The target was a DUF6265 domain-containing protein from Alteromonadales: MGGSMMGAFKLVVEDQVQFYEIETISQVNDTLMFRLKHFNKDLTGWEEKDKTVDFKLVKVTDNKVYFNGLTLERINDNEINIYVAIEQEGNTTEEKFNYKRVE

The starting binder was an antibody Fv, numbered sequentially along each chain: VH: QVQLVQSGAEVKKPGSSVKVSCKASGGSFIYYTISWVRQAPGQGLEYLGEVFSRAGGANYNKKFKGRVTITADKSTSTAYMELSSLRSEDTAVYYCARAEFYYFRLLRYNVYWGQGTMVTVSS VL: DVVMTQSPLSLPVTLGQPASISCRSSQSLLPRNGLSYLNWFQQRPGQSPRRLIYKVSFRSSGVPDRFSGSGSGTDFTLKISRVEAEDVGVYYCMQHSIFRMTFGQGTKLEIK

Predicted structure:
Amino acid sequence: MGGSMMGAFKLVVEDQVQFYEIETISQVNDTLMFRLKHFNKDLTGWEEKDKTVDFKLVKVTDNKVYFNGLTLERINDNEINIYVAIEQEGNTTEEKFNYKRVE
Amino acid sequence: QVQLVQSGAEVKKPGSSVKVSCKASGGSFIYYTISWVRQAPGQGLEYLGEVFSRAGGANYNKKFKGRVTITADKSTSTAYMELSSLRSEDTAVYYCARAEFYYFRLLRYNVYWGQGTMVTVSS
Amino acid sequence: DVVMTQSPLSLPVTLGQPASISCRSSQSLLPRNGLSYLNWFQQRPGQSPRRLIYKVSFRSSGVPDRFSGSGSGTDFTLKISRVEAEDVGVYYCMQHSIFRMTFGQGTKLEIK
């Protein structure tokens, strides 16, 4: 992962955007940080201007980057998976999200 | 862990309006909705709409076409549902429900229900 | 919109016997589709709905292990291995993502 990466998601209900989620991975103070924010359709934010939802780096391997709460898996140069661990009532489940590079 | 307490039963005449409250206690999630759902006698559940804890207004079921107004007062942790131009077919138990969401992709975490409020519309 | 269809709508059962309720959705109930996984709710007479099963197959805290959920994609099943008197009520399948809440029609379970 060079300089920084960014991802985007939008939820559409009945042909209307409900929110955007913007995610970045960048170097911060000699480590990596996965960060996200949410926005309404008009780009007003859900988090305060100077606040993000942060996931700190835990470990890097050849094809995976582990953050506290989610893991990136490199599939190839144009494709990654993001795995999110969710604990509920003593059970941990994992949700997989596939991301592909766009030009 | 989360407790939702609704206002008491109401008897209303056709053409009037009703406002039901839903007060929450507990809950640590900052991303949540308060939804309103009703159940007419002998019928299933019907979604009215919801309000989200962060910016943006309410979302409404189009079937009600402007008769429903859902609001929230964060200072009292109370949500409100107002239904106007009441008809006899609006006789139902009205429930509030709180859905809590994980912040990545707003994945659903948990849902809690209020005890219900009987609204009777009769002449 | 997502349409969720339960069967049967009425389910008379002898005490101690098994019961099975199915739910079919018009779309795959997955977070990547902007939907939630399937949940099952129980509504006893005169009470608000209570969640039994979340994420298709996980029992909520305090739910007896005679309740189980299974299925994937668009087809789901709630089973009660041995019906007890306190199981009388209406059972709903449901999904709730932000600004999308849908339910099955409900299945009324009765002791015959």

All structures and effects described here were predicted by a model and have not been verified experimentally.

The first mutant had glutamate in place of heavy-chain Arg54, which touched target Trp46, and phenylalanine in place of heavy-chain Tyr103, which touched target His38 and Val53. Introduced together, these mutations conserved predicted affinity, so the starting design remained the reference, the best design so far. Phe103 kept both contacts, suggesting a dispensable hydroxyl. Glu54 still met Trp46 but lost a hydrogen bond to its backbone, and heavy-chain Arg105 lost its salt bridges to target Glu21 and Glu23.

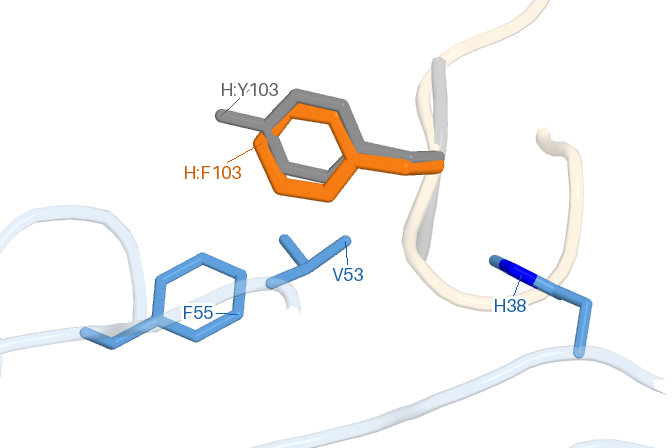
Phenylalanine (orange) in place of heavy-chain Tyr103 (gray), with target His38, Val53 and Phe55 (blue). Dashes in these pictures mark polar contacts in a single prediction; the text counts only contacts that most of the models share.

Next came arginine in place of heavy-chain Leu106, which lay against target Phe19 and Trp46, and isoleucine in place of light-chain Lys55, which bonded to target Thr93 and Glu95. Predicted binding held steady. Arg106 found no lasting partner, and Ile55 only grazed target Gln88 and Thr93. New contacts from heavy-chain Phe52 to target Leu11 and Phe19 may have compensated.

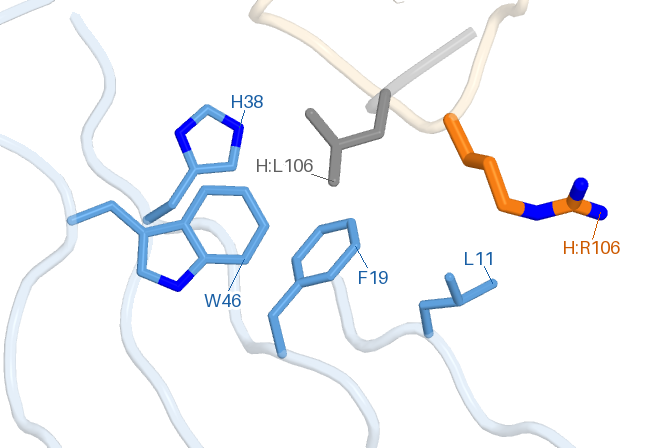
Arginine in place of heavy-chain Leu106, with target Leu11, Phe19, His38 and Trp46.

Tyrosine was tried in place of light-chain Phe99, which rested on target Gln18. No effect on affinity was predicted. The ring now met target Val13, apparently exchanging one contact for a comparable one.

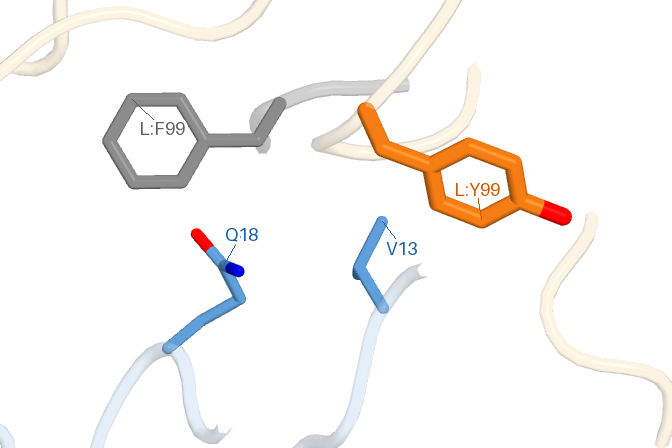
Tyrosine in place of light-chain Phe99, with target Val13 and Gln18.

Another mutant had leucine in place of light-chain Phe58, which covered target Asn91 and Thr93. It ranked alongside the reference in predicted binding. Leucine scarcely reached either residue, but heavy-chain Tyr109 gained packing against target Ile86 and Glu87, possibly offsetting the loss.

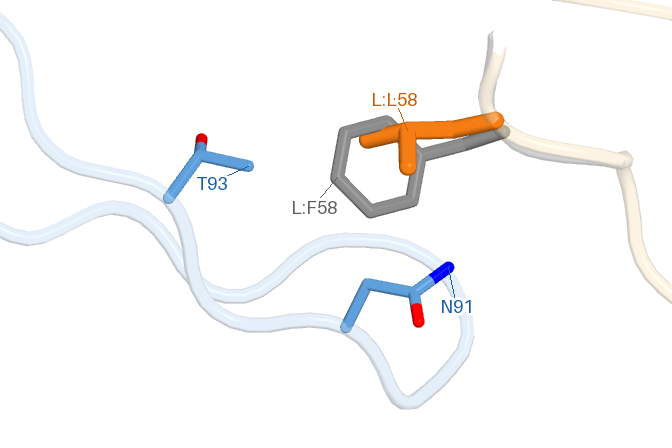
Leucine in place of light-chain Phe58, with target Asn91 and Thr93.

Isoleucine went in place of heavy-chain Gly57, which had no stable target contact. The mutation improved predicted affinity, and this mutant became the reference. Ile57 only brushed target Asn40, too little to explain the gain, although replacing a flexible glycine may have steadied CDR-H2.

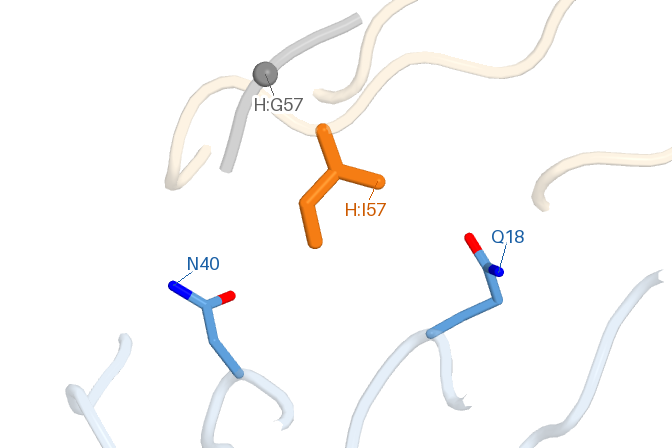
Isoleucine in place of heavy-chain Gly57, with target Gln18 and Asn40.

The next mutant combined leucine in place of heavy-chain Phe52, which leaned on target Trp46, with serine in place of light-chain Lys55, which hydrogen-bonded to target Thr93. Modelled binding deteriorated. Leu52 still reached Trp46, but Ser55 merely skimmed target Gln88, against which heavy-chain Tyr109 no longer packed. Either smaller side chain could have been responsible.

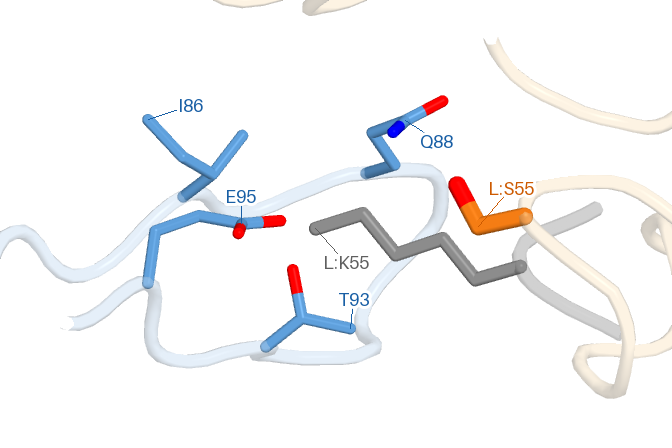
Serine in place of light-chain Lys55, with target Ile86, Gln88, Thr93 and Glu95.

Valine was then put in place of heavy-chain Ile57, which lightly touched target Asn40. The predicted effect on affinity was probably detrimental. Valine made the same faint contact, so the contacts offered no explanation.

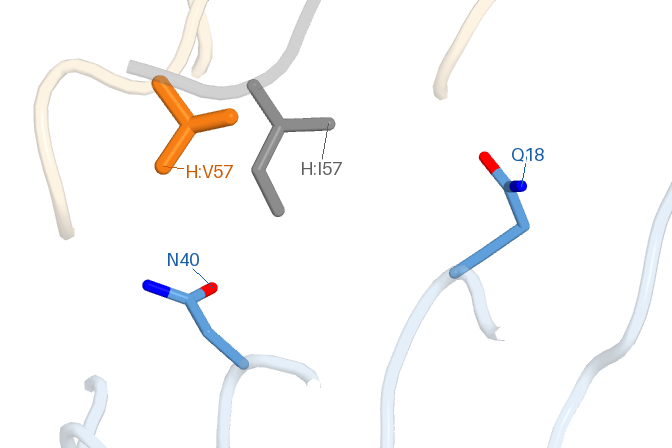
Valine in place of heavy-chain Ile57, with target Gln18 and Asn40.

With threonine in place of light-chain Phe99, a neighbor of target Gln18, the binder ranked below the reference in predicted affinity. Thr99 met target Val13, and heavy-chain Leu107 lost contact with target Val84. Tyrosine had made the same shift to Val13 without penalty, which suggested that a large aromatic side chain mattered here.

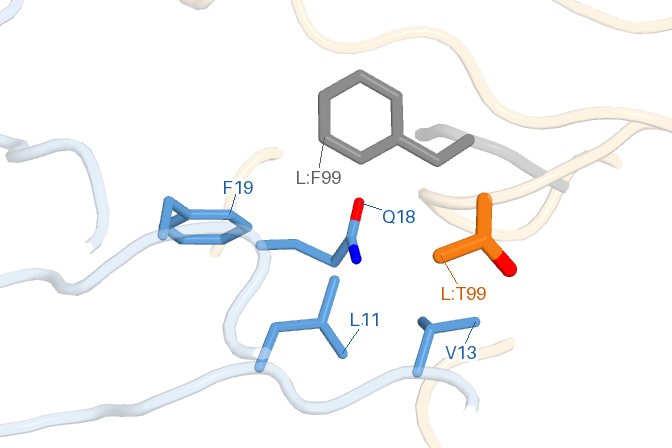
Threonine in place of light-chain Phe99, with target Leu11, Val13, Gln18 and Phe19.

Methionine went in place of heavy-chain Arg54, which lay along target Trp46 and hydrogen-bonded to the backbone of target Gly45 and Trp46. Computed affinity was conserved, and the reference stood. Like glutamate earlier, methionine kept the packing without the hydrogen bonds, implying that those bonds added little.

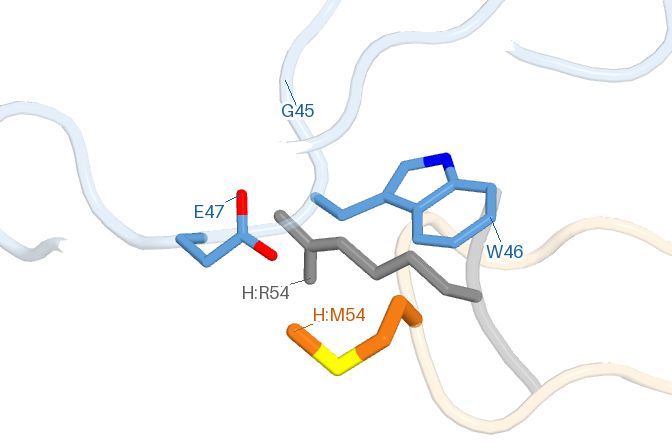
Methionine in place of heavy-chain Arg54, with target Gly45, Trp46 and Glu47.

Isoleucine in place of heavy-chain Phe52, which touched target Trp46, was paired with threonine in place of light-chain Pro31, which touched target Glu95. Predicted binding weakened. Ile52 retained its contact, whereas Thr31 made none that lasted. Light-chain Asn33 and Leu35 engaged Glu95 as light-chain Tyr37 stopped packing there. Both mutants lacking the Phe52 ring had fared worse, hinting at its value, but neither isolated it.

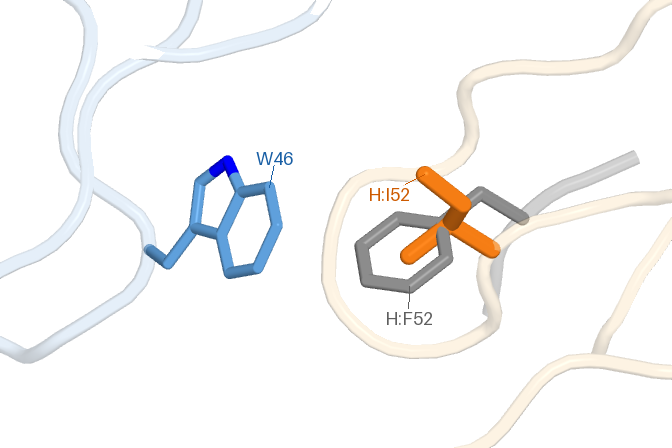
Isoleucine in place of heavy-chain Phe52, with target Trp46.

A CDR-H3 mutant carried glycine in place of heavy-chain Tyr102, which contacted target Ile86 and the Glu87 backbone, and phenylalanine in place of heavy-chain Leu106, which contacted target Phe19 and Trp46. The effect on modelled affinity was detrimental. Phe106 reached target Leu11, while Gly102 had no steady partner. Glycine may have both uncovered Ile86 and loosened the loop, though this mutant alone could not separate the mutations.

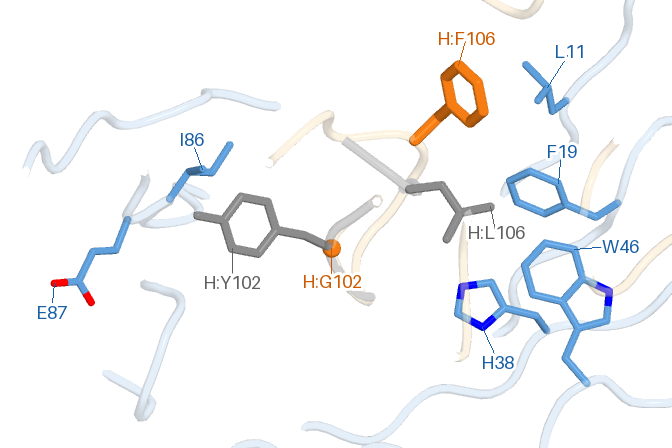
Glycine and phenylalanine in place of heavy-chain Tyr102 and Leu106, with target Leu11, Phe19, His38, Trp46, Ile86 and Glu87.

Phenylalanine in place of heavy-chain Leu106, beside target Phe19 and Trp46, was then tried alone. This mutant ranked above the reference in predicted binding and replaced it. Phe106 settled against target Leu11 and Phe19, while heavy-chain Ile30 gained contacts with target Trp46 and Glu47. The larger ring plausibly filled this hydrophobic patch better, and the result implicated Gly102 in the preceding loss.

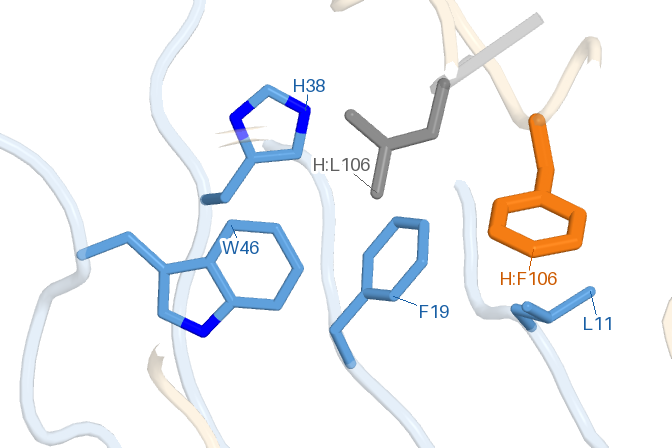
Phenylalanine in place of heavy-chain Leu106, with target Leu11, Phe19, His38 and Trp46.

Histidine in place of heavy-chain Arg105 came with isoleucine in place of heavy-chain Leu107. The arginine had contacted target Phe9, Phe97 and Tyr99 and formed salt bridges with target Glu21 and Glu23, while the leucine had touched target Glu95 and Phe97. Together the mutations improved predicted affinity, and both entered the reference. His105 gave up the salt bridges, kept hydrogen bonds to Glu21 and Tyr99, and nestled against all three aromatic rings. Ile107 added target Val84 and Ile86 to leucine's contacts. Closer packing seemed to outweigh charge pairing, although neither mutation could be credited alone.

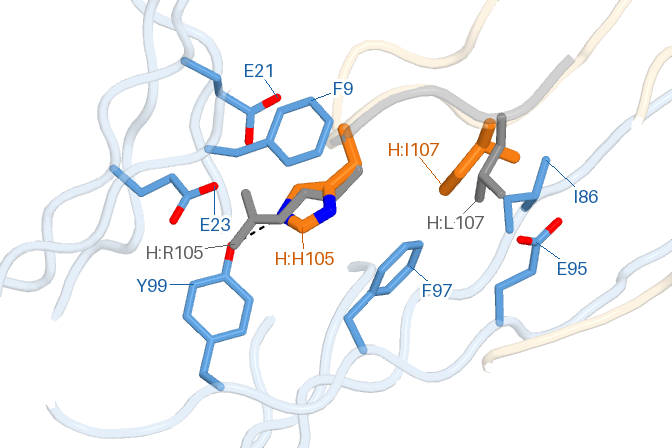
Histidine and isoleucine in place of heavy-chain Arg105 and Leu107, with target Phe9, Glu21, Glu23, Ile86, Glu95, Phe97 and Tyr99.

Asparagine went in place of heavy-chain Ile107, which sat against target Val84, Ile86, Glu95 and Phe97, along with lysine in place of light-chain Leu35, which touched target Thr93. Predicted binding deteriorated sharply. Asn107 only grazed Ile86 and Phe97, and Lys35 hardly reached target Glu94 and Glu95. A polar amide probably suited the largely hydrophobic patch poorly, though the lysine may have contributed.

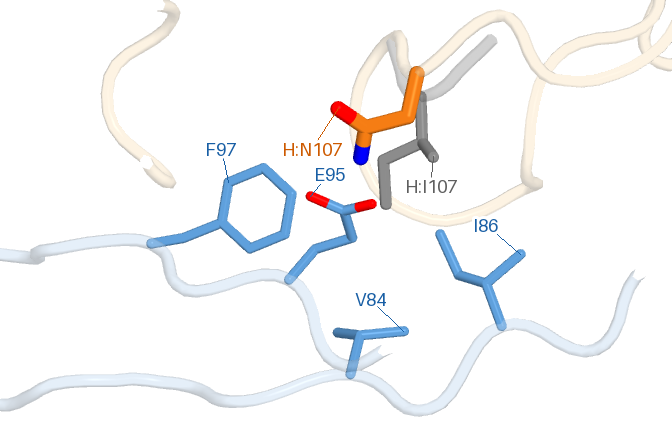
Asparagine in place of heavy-chain Ile107, with target Val84, Ile86, Glu95 and Phe97.

Asparagine was also tried in place of heavy-chain Tyr102, which covered target Val84 and Ile86. The effect on computed affinity was strongly detrimental. Asn102 kept only Ile86, while heavy-chain Ile107 lost Val84 and heavy-chain Phe101 lost target Phe19. Consistent with the glycine mutant, the ring appeared to shield hydrophobic surface and support the surrounding loop.

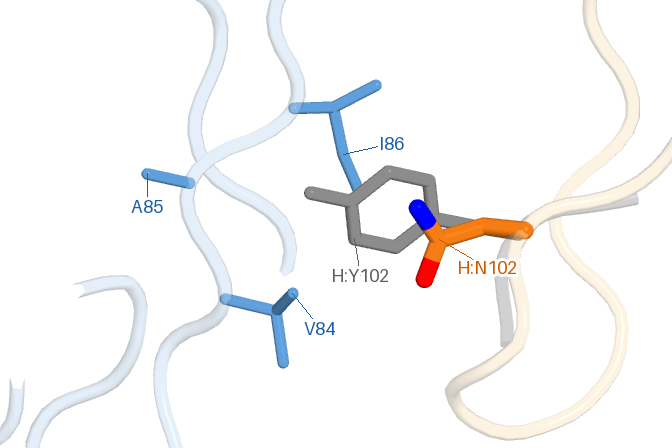
Asparagine in place of heavy-chain Tyr102, with target Val84, Ala85 and Ile86.

The best design overall carried four heavy-chain mutations: isoleucine in place of Gly57, phenylalanine in place of Leu106, histidine in place of Arg105 and isoleucine in place of Leu107. It ranked far above the starting design in predicted binding, and its interface was modelled with confidence.

Its sequence was: VH: QVQLVQSGAEVKKPGSSVKVSCKASGGSFIYYTISWVRQAPGQGLEYLGEVFSRAGIANYNKKFKGRVTITADKSTSTAYMELSSLRSEDTAVYYCARAEFYYFHFIRYNVYWGQGTMVTVSS VL: DVVMTQSPLSLPVTLGQPASISCRSSQSLLPRNGLSYLNWFQQRPGQSPRRLIYKVSFRSSGVPDRFSGSGSGTDFTLKISRVEAEDVGVYYCMQHSIFRMTFGQGTKLEIK

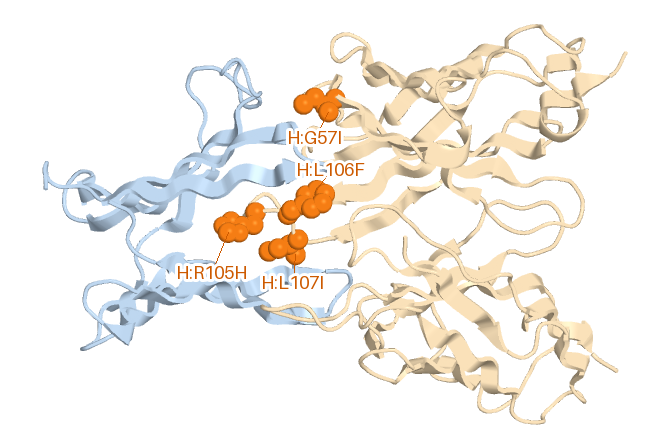
The final complex, with the target pale blue, the binder pale orange and the mutated side chains as orange spheres.

Taken together, the predictions favored a CDR-H3 that laid aromatic and hydrophobic side chains across the target's strands. On the heavy chain, this meant tyrosine at 102 and isoleucine at 107 over target Val84 and Ile86, histidine at 105 among target Phe9, Phe97 and Tyr99, and phenylalanine at 106 against target Leu11 and Phe19. Heavy-chain Phe104, never varied, lay in a broad hydrophobic patch that included target Phe34, Val84 and Phe97. Outside that loop, the predictions favored isoleucine at heavy-chain 57, which ended up against target Gln18, an aromatic ring at light-chain 99, and possibly another at heavy-chain 52. Positive charge appeared dispensable at heavy-chain 54 and 105. The mutations to avoid were those that put small or polar residues in place of bulky packing ones, most clearly at heavy-chain 102 and light-chain 99, and probably at heavy-chain 107.